Interviewer: What is the target, and where is its site?

Designer: It is a bacterial ChsH2 C-terminal OB-fold domain-containing protein, possibly just one domain of it. The site spans several strands and nearby loops. All structures and binding changes here come from a model's assessment of each variant, not from measurement.

Interviewer: The target sequence is: MSEKDPQTTPQPPSRVVSVEDQPFWDALDAGTFMLARCTCGASYARSQACLRCGANAQALTWGPASGRGTVRTFIVFDKPYHPYFKERLPYVVAVVALEEGPEITTNVIDTDVANVKIGMPVRIIIRKRGEHAIHQASARV

The starting minibinder, of 76 residues, is: MFNDDDDDYFIVRLNVGDKIYEIKLYPKDKLSPEKFFEIAEFFASLAQNENMTEEEIYERVSKLAKIYDFDWEIIQ

In silico complex, binder last:
């Protein structure tokens, strides 16, 4: 029996899912963080043509990623833009450089905001949020 | 039910090389989650150029402000 009443708790912002990225989001809901991989070795966080060899987006294959990365840069938000964030201030949005090469933008969690710095190691974790999963960058590596 | 915050702005802190910039943004309308993350990604990608000058920051943020319809200022 759930302890939460979703009708009285602010819900997180909805995620936007393109058709081309559906495999990423389906895998995330199943507990796997994936990247789109080209046979040339390049990896991408979204469905796209390979910038290294020119293969079209349909030639790339989604596959599991390590989740390991470092903070490339970050932004601290001190005011909410959405009621979901009112009780979660301050919060951090970072560009995370994944070890496979691509960069993603997500929240940095599991640390005080004052401890976030460029070069800091993080690990992508998957958390359930209502019916769907989200991915965030945890400082607990 | 949305219990709105009175504030009409938010502050973005950027690290560009060894410098820290604080930029106060005043959106004209309430931002959707999609637009909020687009703006956040813009600022994060802006900071990736460690050699970016303050003048280049002004130029790029000014262009973003026209697209997303917000006023802004650098806090020093």
């Amino acid at each position: 029996m759930s302890e939460k009443d979703p009708q009285t708790t602010p819900q997180p912002p909805s995620r936007v899912v393109s058709v081309e990225d559906q495999p990423f989001w389906d895998a995330l809901d199943a507990g796997t963080f994936m990247l789109a991989r080209c046979t040339c070795g390049a990896s991408y966080a979204r469905s796209q043509a390979c910038l290294r060899c020119g293969a079209n987006a349909q030639a790339l294959t989604w596959g599991p990623a390590s989740g390991r990365g470092t903070v490339r840069t970050f932004i601290v938000f001190d005011k909410p833009y959405h009621p979901y964030f009112k009780e979660r201030l301050p919060y951090v949005v970072a560009v995370v450089a994944l070890e496979e090469g691509p960069e993603i933008t997500t929240n940095v969690i599991d640390t005080d905001v004052a401890n976030v710095k460029i070069g800091m190691p993080v690990r992508i974790i998957i958390r359930k949020r209502g019916e769907h999963a989200i991915h965030q960058a945890s400082a607990r590596v | 039910m949305f219990n709105d915050d009175d504030d009409d702005y938010f502050i973005v802190r950027l690290n560009v090389g060894d410098k820290i910039y604080e930029i106060k943004l005043y959106p004209k309308d309430k931002l959707s989650p999609e637009k909020f993350f687009e703006i956040a990604e813009f600022f994060a990608s802006l900071a990736q150029n460690e050699n970016m000058t303050e003048e280049e920051i002004y130029e790029r943020v000014s262009k973003l402000a026209k697209i997303y319809d917000f006023d802004w200022e650098i806090i020093q």

What happens with lysine in place of the binder's Gln48?

Designer: Gln48 lies in the first helix, with unknown contacts because the starting design cannot be placed reliably. Predicted binding is stronger, and the edit stays. Lys48 rests against target Arg72 and Thr73 and forms a salt bridge with target Glu103. That pairing probably helps locate the helix, despite the arginine's like charge.

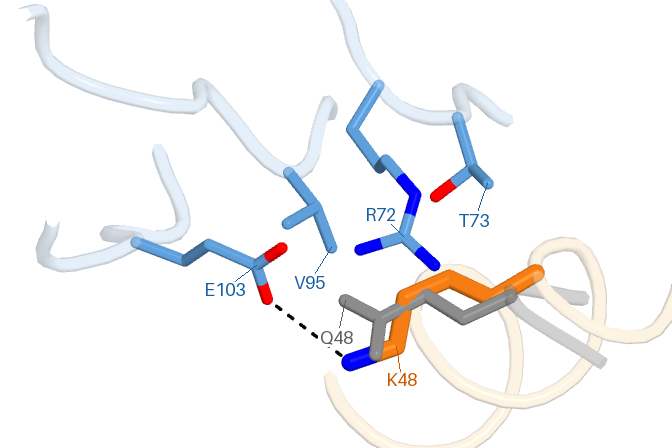
Lysine (orange) in place of Gln48 (gray), with target Arg72, Thr73, Val95 and Glu103 (blue). Throughout, dashed lines are the polar contacts of just the one model drawn; the text follows the consensus of the predictions, so the two can differ.

Interviewer: What about tyrosine in place of Asp4, glutamate in place of Tyr9 and tryptophan in place of Ala44?

Designer: In the opening loop, Asp4 has no lasting contact, while Tyr9's backbone hydrogen-bonds to target Lys79. Ala44's backbone, in the first helix, bonds to target Thr73. The mutant scores far below the best design so far and is dropped. It has no dependable pose; tryptophan may be too bulky, though the other edits could contribute.

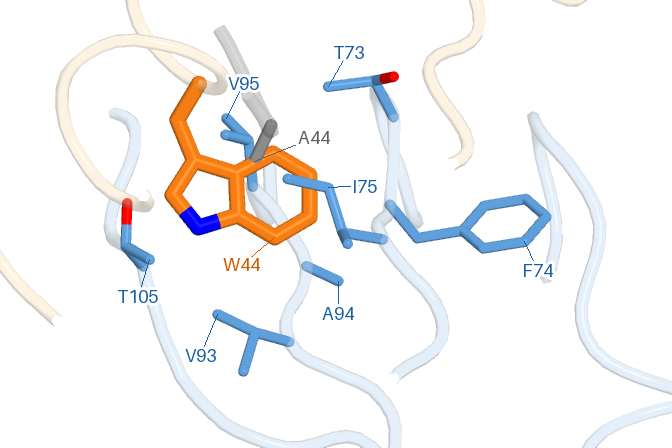
Tryptophan in place of Ala44, with target Thr73, Ile75, Val95 and Thr105.

Interviewer: And leucine in place of both Val12 and Arg13, with methionine in place of Pro27?

Designer: In the first strand, Val12 touches target Ile75 and Phe77, and Arg13 lies against target Val76, their backbones hydrogen-bonded. Pro27, in the second strand, grazes target Tyr81. This mutant underperforms in silico and is set aside. Its placement is uncertain, so contacts cannot explain the loss.

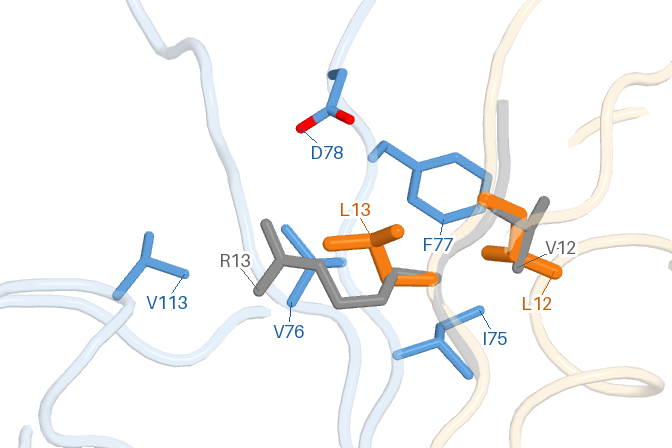
Leucine in place of Val12 and Arg13, overlaid on the earlier pose, with target Ile75, Val76 and Phe77.

Interviewer: Take tyrosine in place of Arg13, and glutamate in place of both Ile20 and Tyr58.

Designer: Arg13 pairs with target Val76; Ile20 in the second strand and Tyr58 in the second helix have no regular partners. Predicted binding is stronger, and all three edits carry forward. The pose shifts: Tyr13 bonds backbone to backbone with target Phe74 and rests on it and target Val76, whose backbone now pairs with binder Ile11. Binder Phe10 gains target Ile75, binder Asn15 moves from target Phe74 to Ile118, and binder Val12 and Ala40 leave target Phe77. An aromatic ring plausibly suits this nonpolar strand edge, but its effect is not isolated.

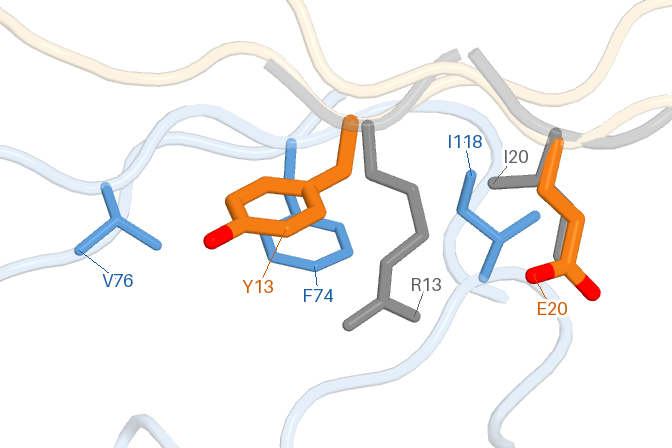
Tyrosine in place of Arg13 and glutamate in place of Ile20, with the old binder overlaid on the new pose beside target Phe74, Val76 and Ile118.

Interviewer: How about proline in place of Asp8, histidine in place of Tyr9 and leucine in place of Val12?

Designer: Loop residue Asp8 leans on target Lys79, Tyr9 brushes target Asp78 and Tyr81, and Val12 meets target Ile75. The mutant scores below the best design so far and is discarded. Pro8 only skims target Lys79 and Tyr81, while His9 and Leu12 keep the old partners. Binder Lys48 even escapes target Arg72's charge, so the cause is unclear.

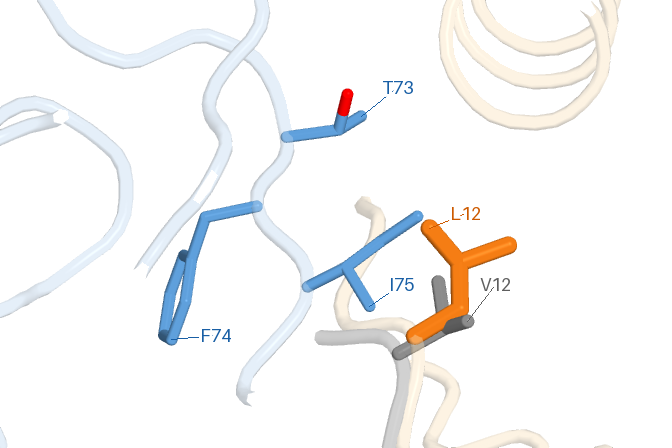
Leucine in place of Val12, with target Thr73, Phe74 and Ile75.

Interviewer: What does valine in place of Leu14 do?

Designer: Leu14, in the first strand, hardly reaches target Thr73 and Ile118. The mutant outperforms the best design so far in silico and replaces it. Val14 settles against target Thr73. Valine branches close to the backbone and favors strands, which may help this one seat.

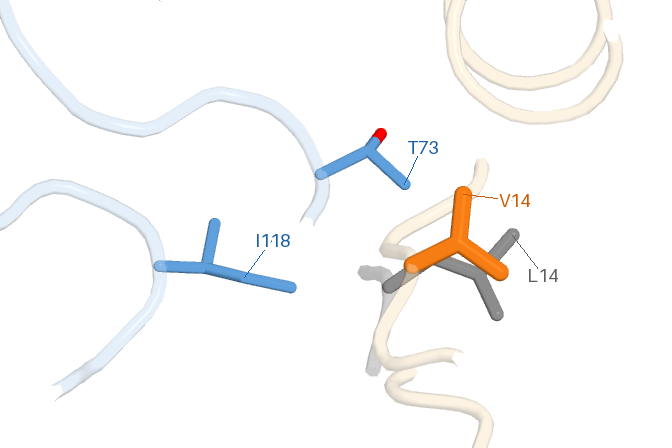
Valine in place of Leu14, with target Thr73 and Ile118.

Interviewer: And leucine in place of Val12, alone?

Designer: Val12 sits against target Ile75. Predicted binding is much weaker, so valine stays. Leu12 touches target Thr73 as well as Ile75, but more contact need not mean better fit. The longer side chain may crowd the paired strands.

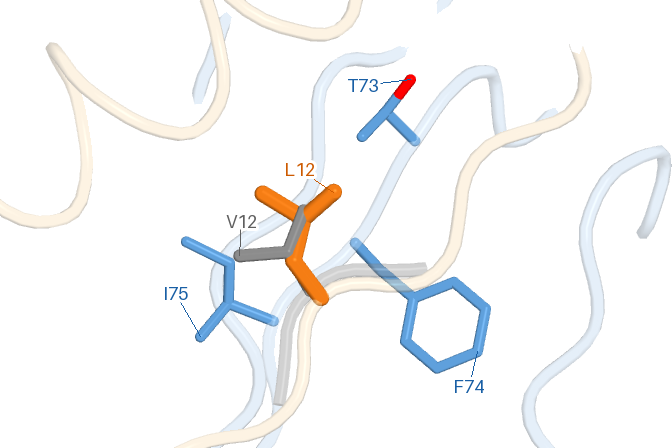
Leucine in place of Val12, beside target Thr73, Phe74 and Ile75.

Interviewer: Consider tryptophan in place of Tyr9, valine in place of Tyr13 and isoleucine in place of Phe43.

Designer: Here Tyr9's backbone bonds to target Tyr81, Tyr13 covers target Phe74 and Val76, and Phe43, in the first helix, grazes target Thr73. The mutant scores far below the best design so far and is dropped. Trp9 meets target Asp78 without the old bond, and Ile43 has no lasting contact. Val13 keeps its backbone pairing but trades target Val76 for Ile118, and binder Glu41 leaves target Thr105. Losing the ring at binder position 13 is one possible cause.

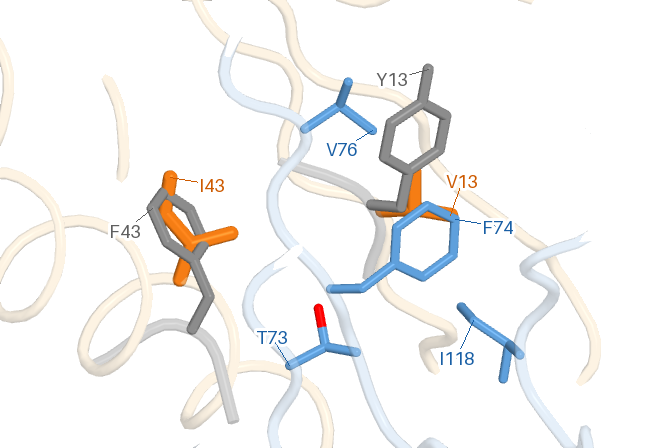
Valine in place of Tyr13 and isoleucine in place of Phe43, with target Thr73, Phe74, Val76 and Ile118.

Interviewer: What of proline in place of Asp8, glutamine in place of Asn15 and arginine in place of Lys19?

Designer: Asp8 forms a salt bridge with target Lys79 and touches target Tyr81. Asn15, in the first strand, meets target Ile118; Lys19, in the second, has no regular partner. Predicted binding is stronger, and all three are kept. Pro8 loses the salt bridge but retains target Tyr81, Gln15 retains target Ile118, and Arg19 stays free. The contacts don't explain the gain, though proline might stiffen the loop.

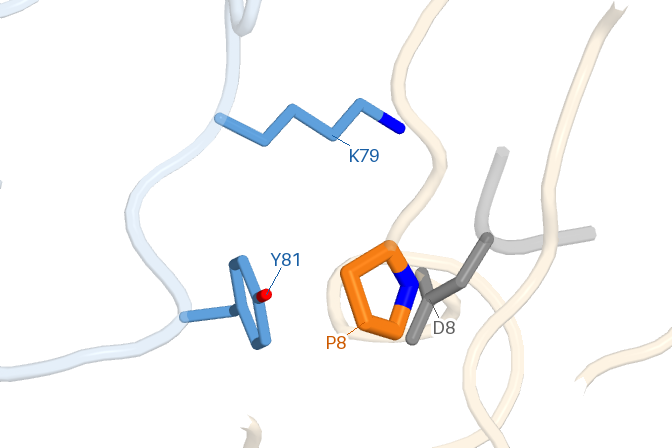
Proline in place of Asp8, with target Lys79 and Tyr81.

Interviewer: And asparagine in place of Gln15, glutamate in place of Asp29 and serine in place of Pro33?

Designer: Gln15 touches target Ile118, loop residue Asp29 has no steady partner, and Pro33, in the first helix, lies against target Pro13. The mutant underperforms in silico and is left behind. Asn15 keeps its contact and Glu29 gains none, but Ser33 loses the nonpolar contact, and binder Lys48 nears target Arg72's charge. Either change could contribute.

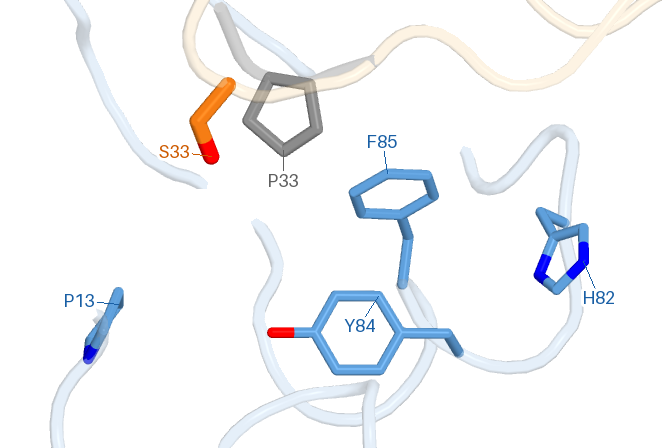
Serine in place of Pro33, with target Pro13, His82, Tyr84 and Phe85.

Interviewer: How do leucine in place of Val12, alanine in place of Phe37 and glutamate in place of Arg60 fare?

Designer: Val12 meets target Ile75, and Phe37, in the first helix, covers target Val93, Thr105 and Thr106. Arg60, in the second helix, has no lasting contact. Predicted binding is weaker, so none is kept. Leu12 adds target Thr73, Ala37 retains only target Thr105, and binder Pro8 leaves target Tyr81. Leucine is a suspect, given its result alone.

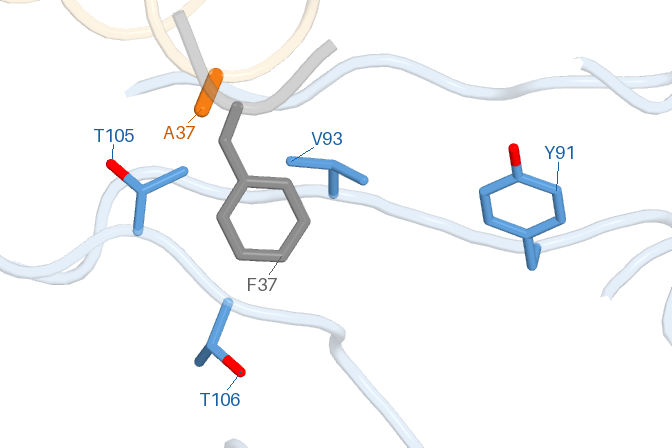
Alanine in place of Phe37, with target Tyr91, Val93, Thr105 and Thr106.

Interviewer: Take histidine in place of Tyr9, leucine in place of Val12 and phenylalanine in place of Trp72.

Designer: Tyr9 brushes target Asp78, Val12 touches target Ile75, and Trp72, in the third strand, has no regular partner. Scoring far below the best design so far, this mutant is dropped. Contacts scarcely change, with His9 also skimming target Lys79, so they don't account for the loss.

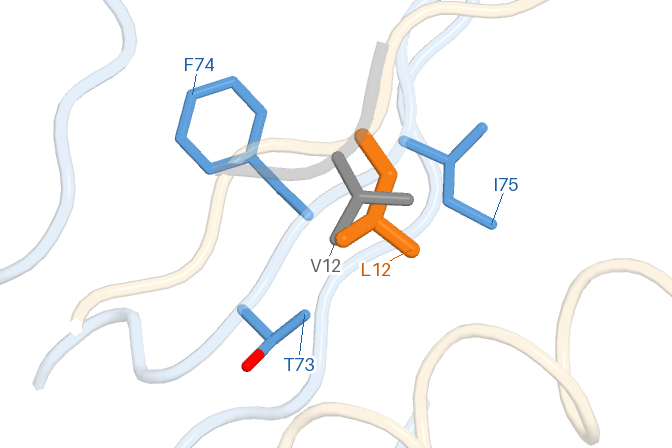
Leucine in place of Val12, near target Thr73, Phe74 and Ile75.

Interviewer: What about arginine in place of Gln15, phenylalanine in place of Leu31 and serine in place of Lys48?

Designer: Gln15 meets target Ile118, loop residue Leu31 grazes target Tyr81 and His82, and Lys48 pairs with target Glu103. The mutant underperforms in silico and is discarded. Arg15 adds a hydrogen bond to target Ile118's backbone, and Phe31 rests on target Tyr81, bonding to it through its own backbone. Ser48, however, merely brushes target Arg72. The lost salt bridge probably outweighs those additions.

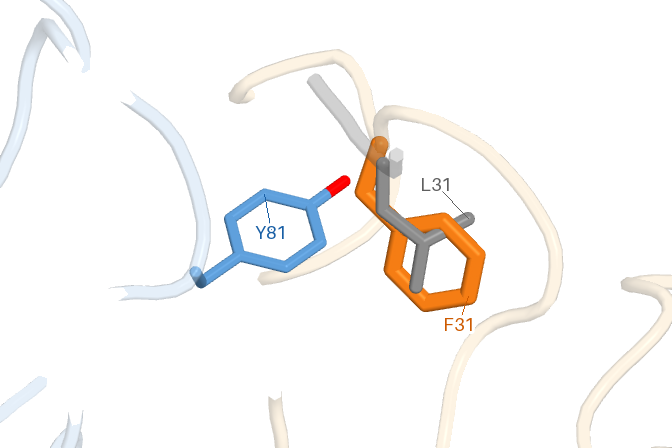
Phenylalanine in place of Leu31, with target Tyr81.

Interviewer: And leucine in place of Pro8, isoleucine in place of Pro27 and phenylalanine in place of Ala44?

Designer: Both prolines touch target Tyr81, and Ala44 sits on target Val95. Predicted binding is far weaker, and the edits go no further. Leu8 adds target Lys79, Ile27 loses contact, and Phe44 spreads across target Thr73, Ile75 and Val95. The binder shifts, and its Phe37 leaves target Val93, Thr105 and Thr106. As with tryptophan, bulk at binder position 44 may lever the helix away.

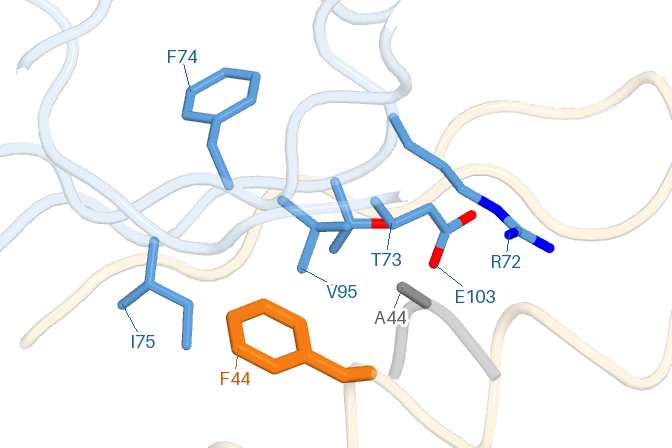
Phenylalanine in place of Ala44, with target Thr73, Ile75 and Val95.

Interviewer: Consider phenylalanine in place of Tyr9, aspartate in place of Leu31 and tyrosine in place of Phe36.

Designer: Tyr9 skims target Asp78, and Leu31 target Tyr81 and His82. Phe36, in the first helix, nestles among target Phe77, Tyr81 and Phe85. The mutant scores below the best design so far, which stands. Phe9 loses contact, Asp31 meets target Tyr81, Tyr36 loses target Phe85, and binder Phe37 loses target Thr106. Added polarity may suit this aromatic patch poorly.

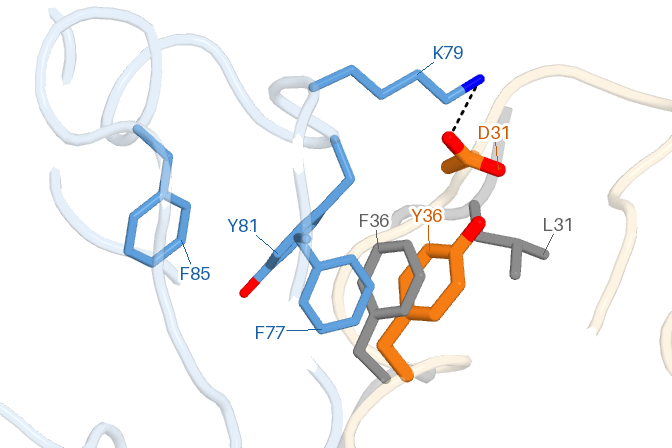
Tyrosine in place of Phe36 and aspartate in place of Leu31, with target Phe77, Tyr81 and Phe85.

Interviewer: What does leucine in place of Val12 do alone in the present design?

Designer: Val12 still touches target Ile75. The mutant underperforms heavily in silico, so valine remains. Leu12 has the same partner, so contacts give no explanation; side-chain shape or valine's preference for strands may matter.

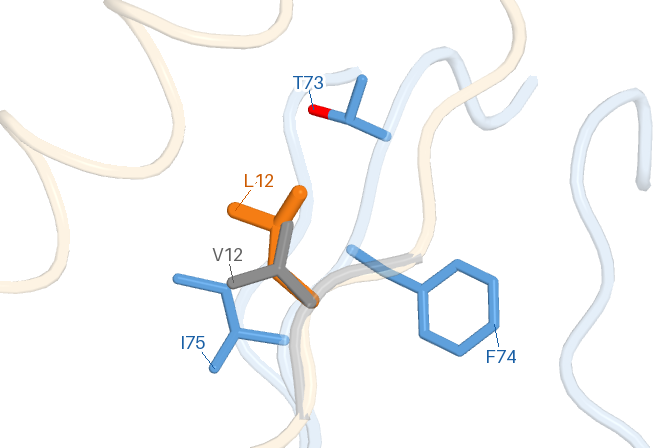
Leucine in place of Val12, alongside target Thr73, Phe74 and Ile75.

Interviewer: How about histidine in place of Tyr9, alanine in place of Phe37 and methionine in place of Phe70?

Designer: Tyr9 brushes target Asp78, Phe37 covers target Val93, Thr105 and Thr106, and Phe70, in the third strand, has no lasting contact. This mutant scores above the best design so far and succeeds it. His9's backbone bonds to target Tyr81, Ala37 just grazes target Thr105, Met70 stays free, and binder Lys48 nears target Arg72. The new bond may help, but no edit can be credited alone. Phe37's ring appears dispensable here.

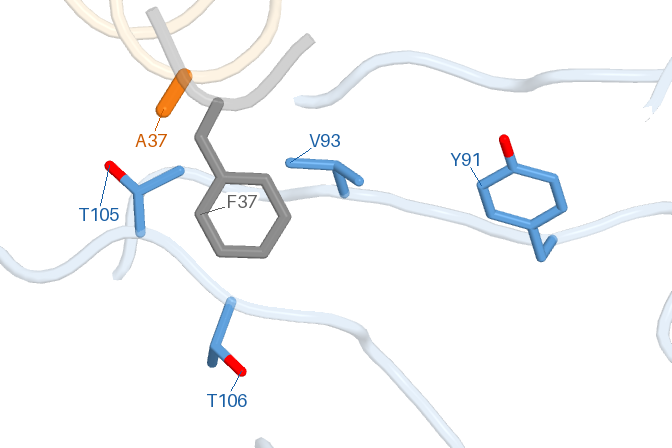
Alanine in place of Phe37, beside target Tyr91, Val93, Thr105 and Thr106.

Interviewer: And leucine in place of Val12, lysine in place of Asn51 and phenylalanine in place of Tyr68?

Designer: Val12 meets target Ile75; Asn51 in a loop and Tyr68 in the second helix have no regular partners. Predicted binding is weaker, and the edits are dropped. Leu12 adds target Thr73, binder Phe36 reaches target Ile75, and binder Ala44's backbone bonds to target Arg72. Those gains don't explain the loss, though it fits leucine's earlier results.

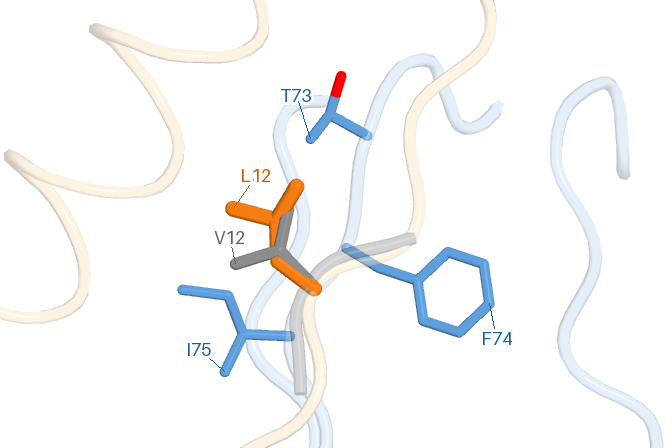
Leucine in place of Val12, with target Thr73, Phe74 and Ile75.

Interviewer: Which design is best overall?

Designer: The one that gains His9, Ala37 and Met70, while carrying Pro8, Tyr13, Val14, Gln15, Arg19, Glu20, Lys48 and Glu58. Its predicted binding is far stronger than the start's, with a confidently modelled interface.

Its sequence is: MFNDDDDPHFIVYVQVGDREYEIKLYPKDKLSPEKFAEIAEFFASLAKNENMTEEEIEERVSKLAKIYDMDWEIIQ

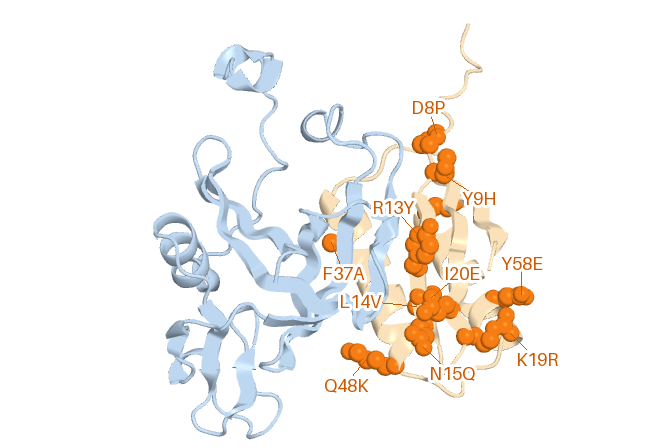
The final complex, with the target pale blue, the binder pale orange and side chains that differ from the start as orange spheres.

Interviewer: What does this target want from a binder?

Designer: The predictions favor a strand whose residues 11 and 13 pair with the backbones of target Val76 and Phe74. Along it, they favor compact valines at 12 and 14, each supported by single edits, and probably an aromatic ring at 13. Binder Phe10 covers target Ile75 and Phe77, and binder Gln15 meets target Ile118.

On the binder's helix, they favor lysine at 48 opposite target Glu103. Less certainly, since those edits come in groups, they favor a small residue at 44 against target Val95, proline at 33 beside target Pro13, and phenylalanine at 36 against target Phe77 and Tyr81. They suggest avoiding bulk at 44, added polarity at 31 and 36, loss of the salt bridge at 48 and, most consistently, leucine at 12.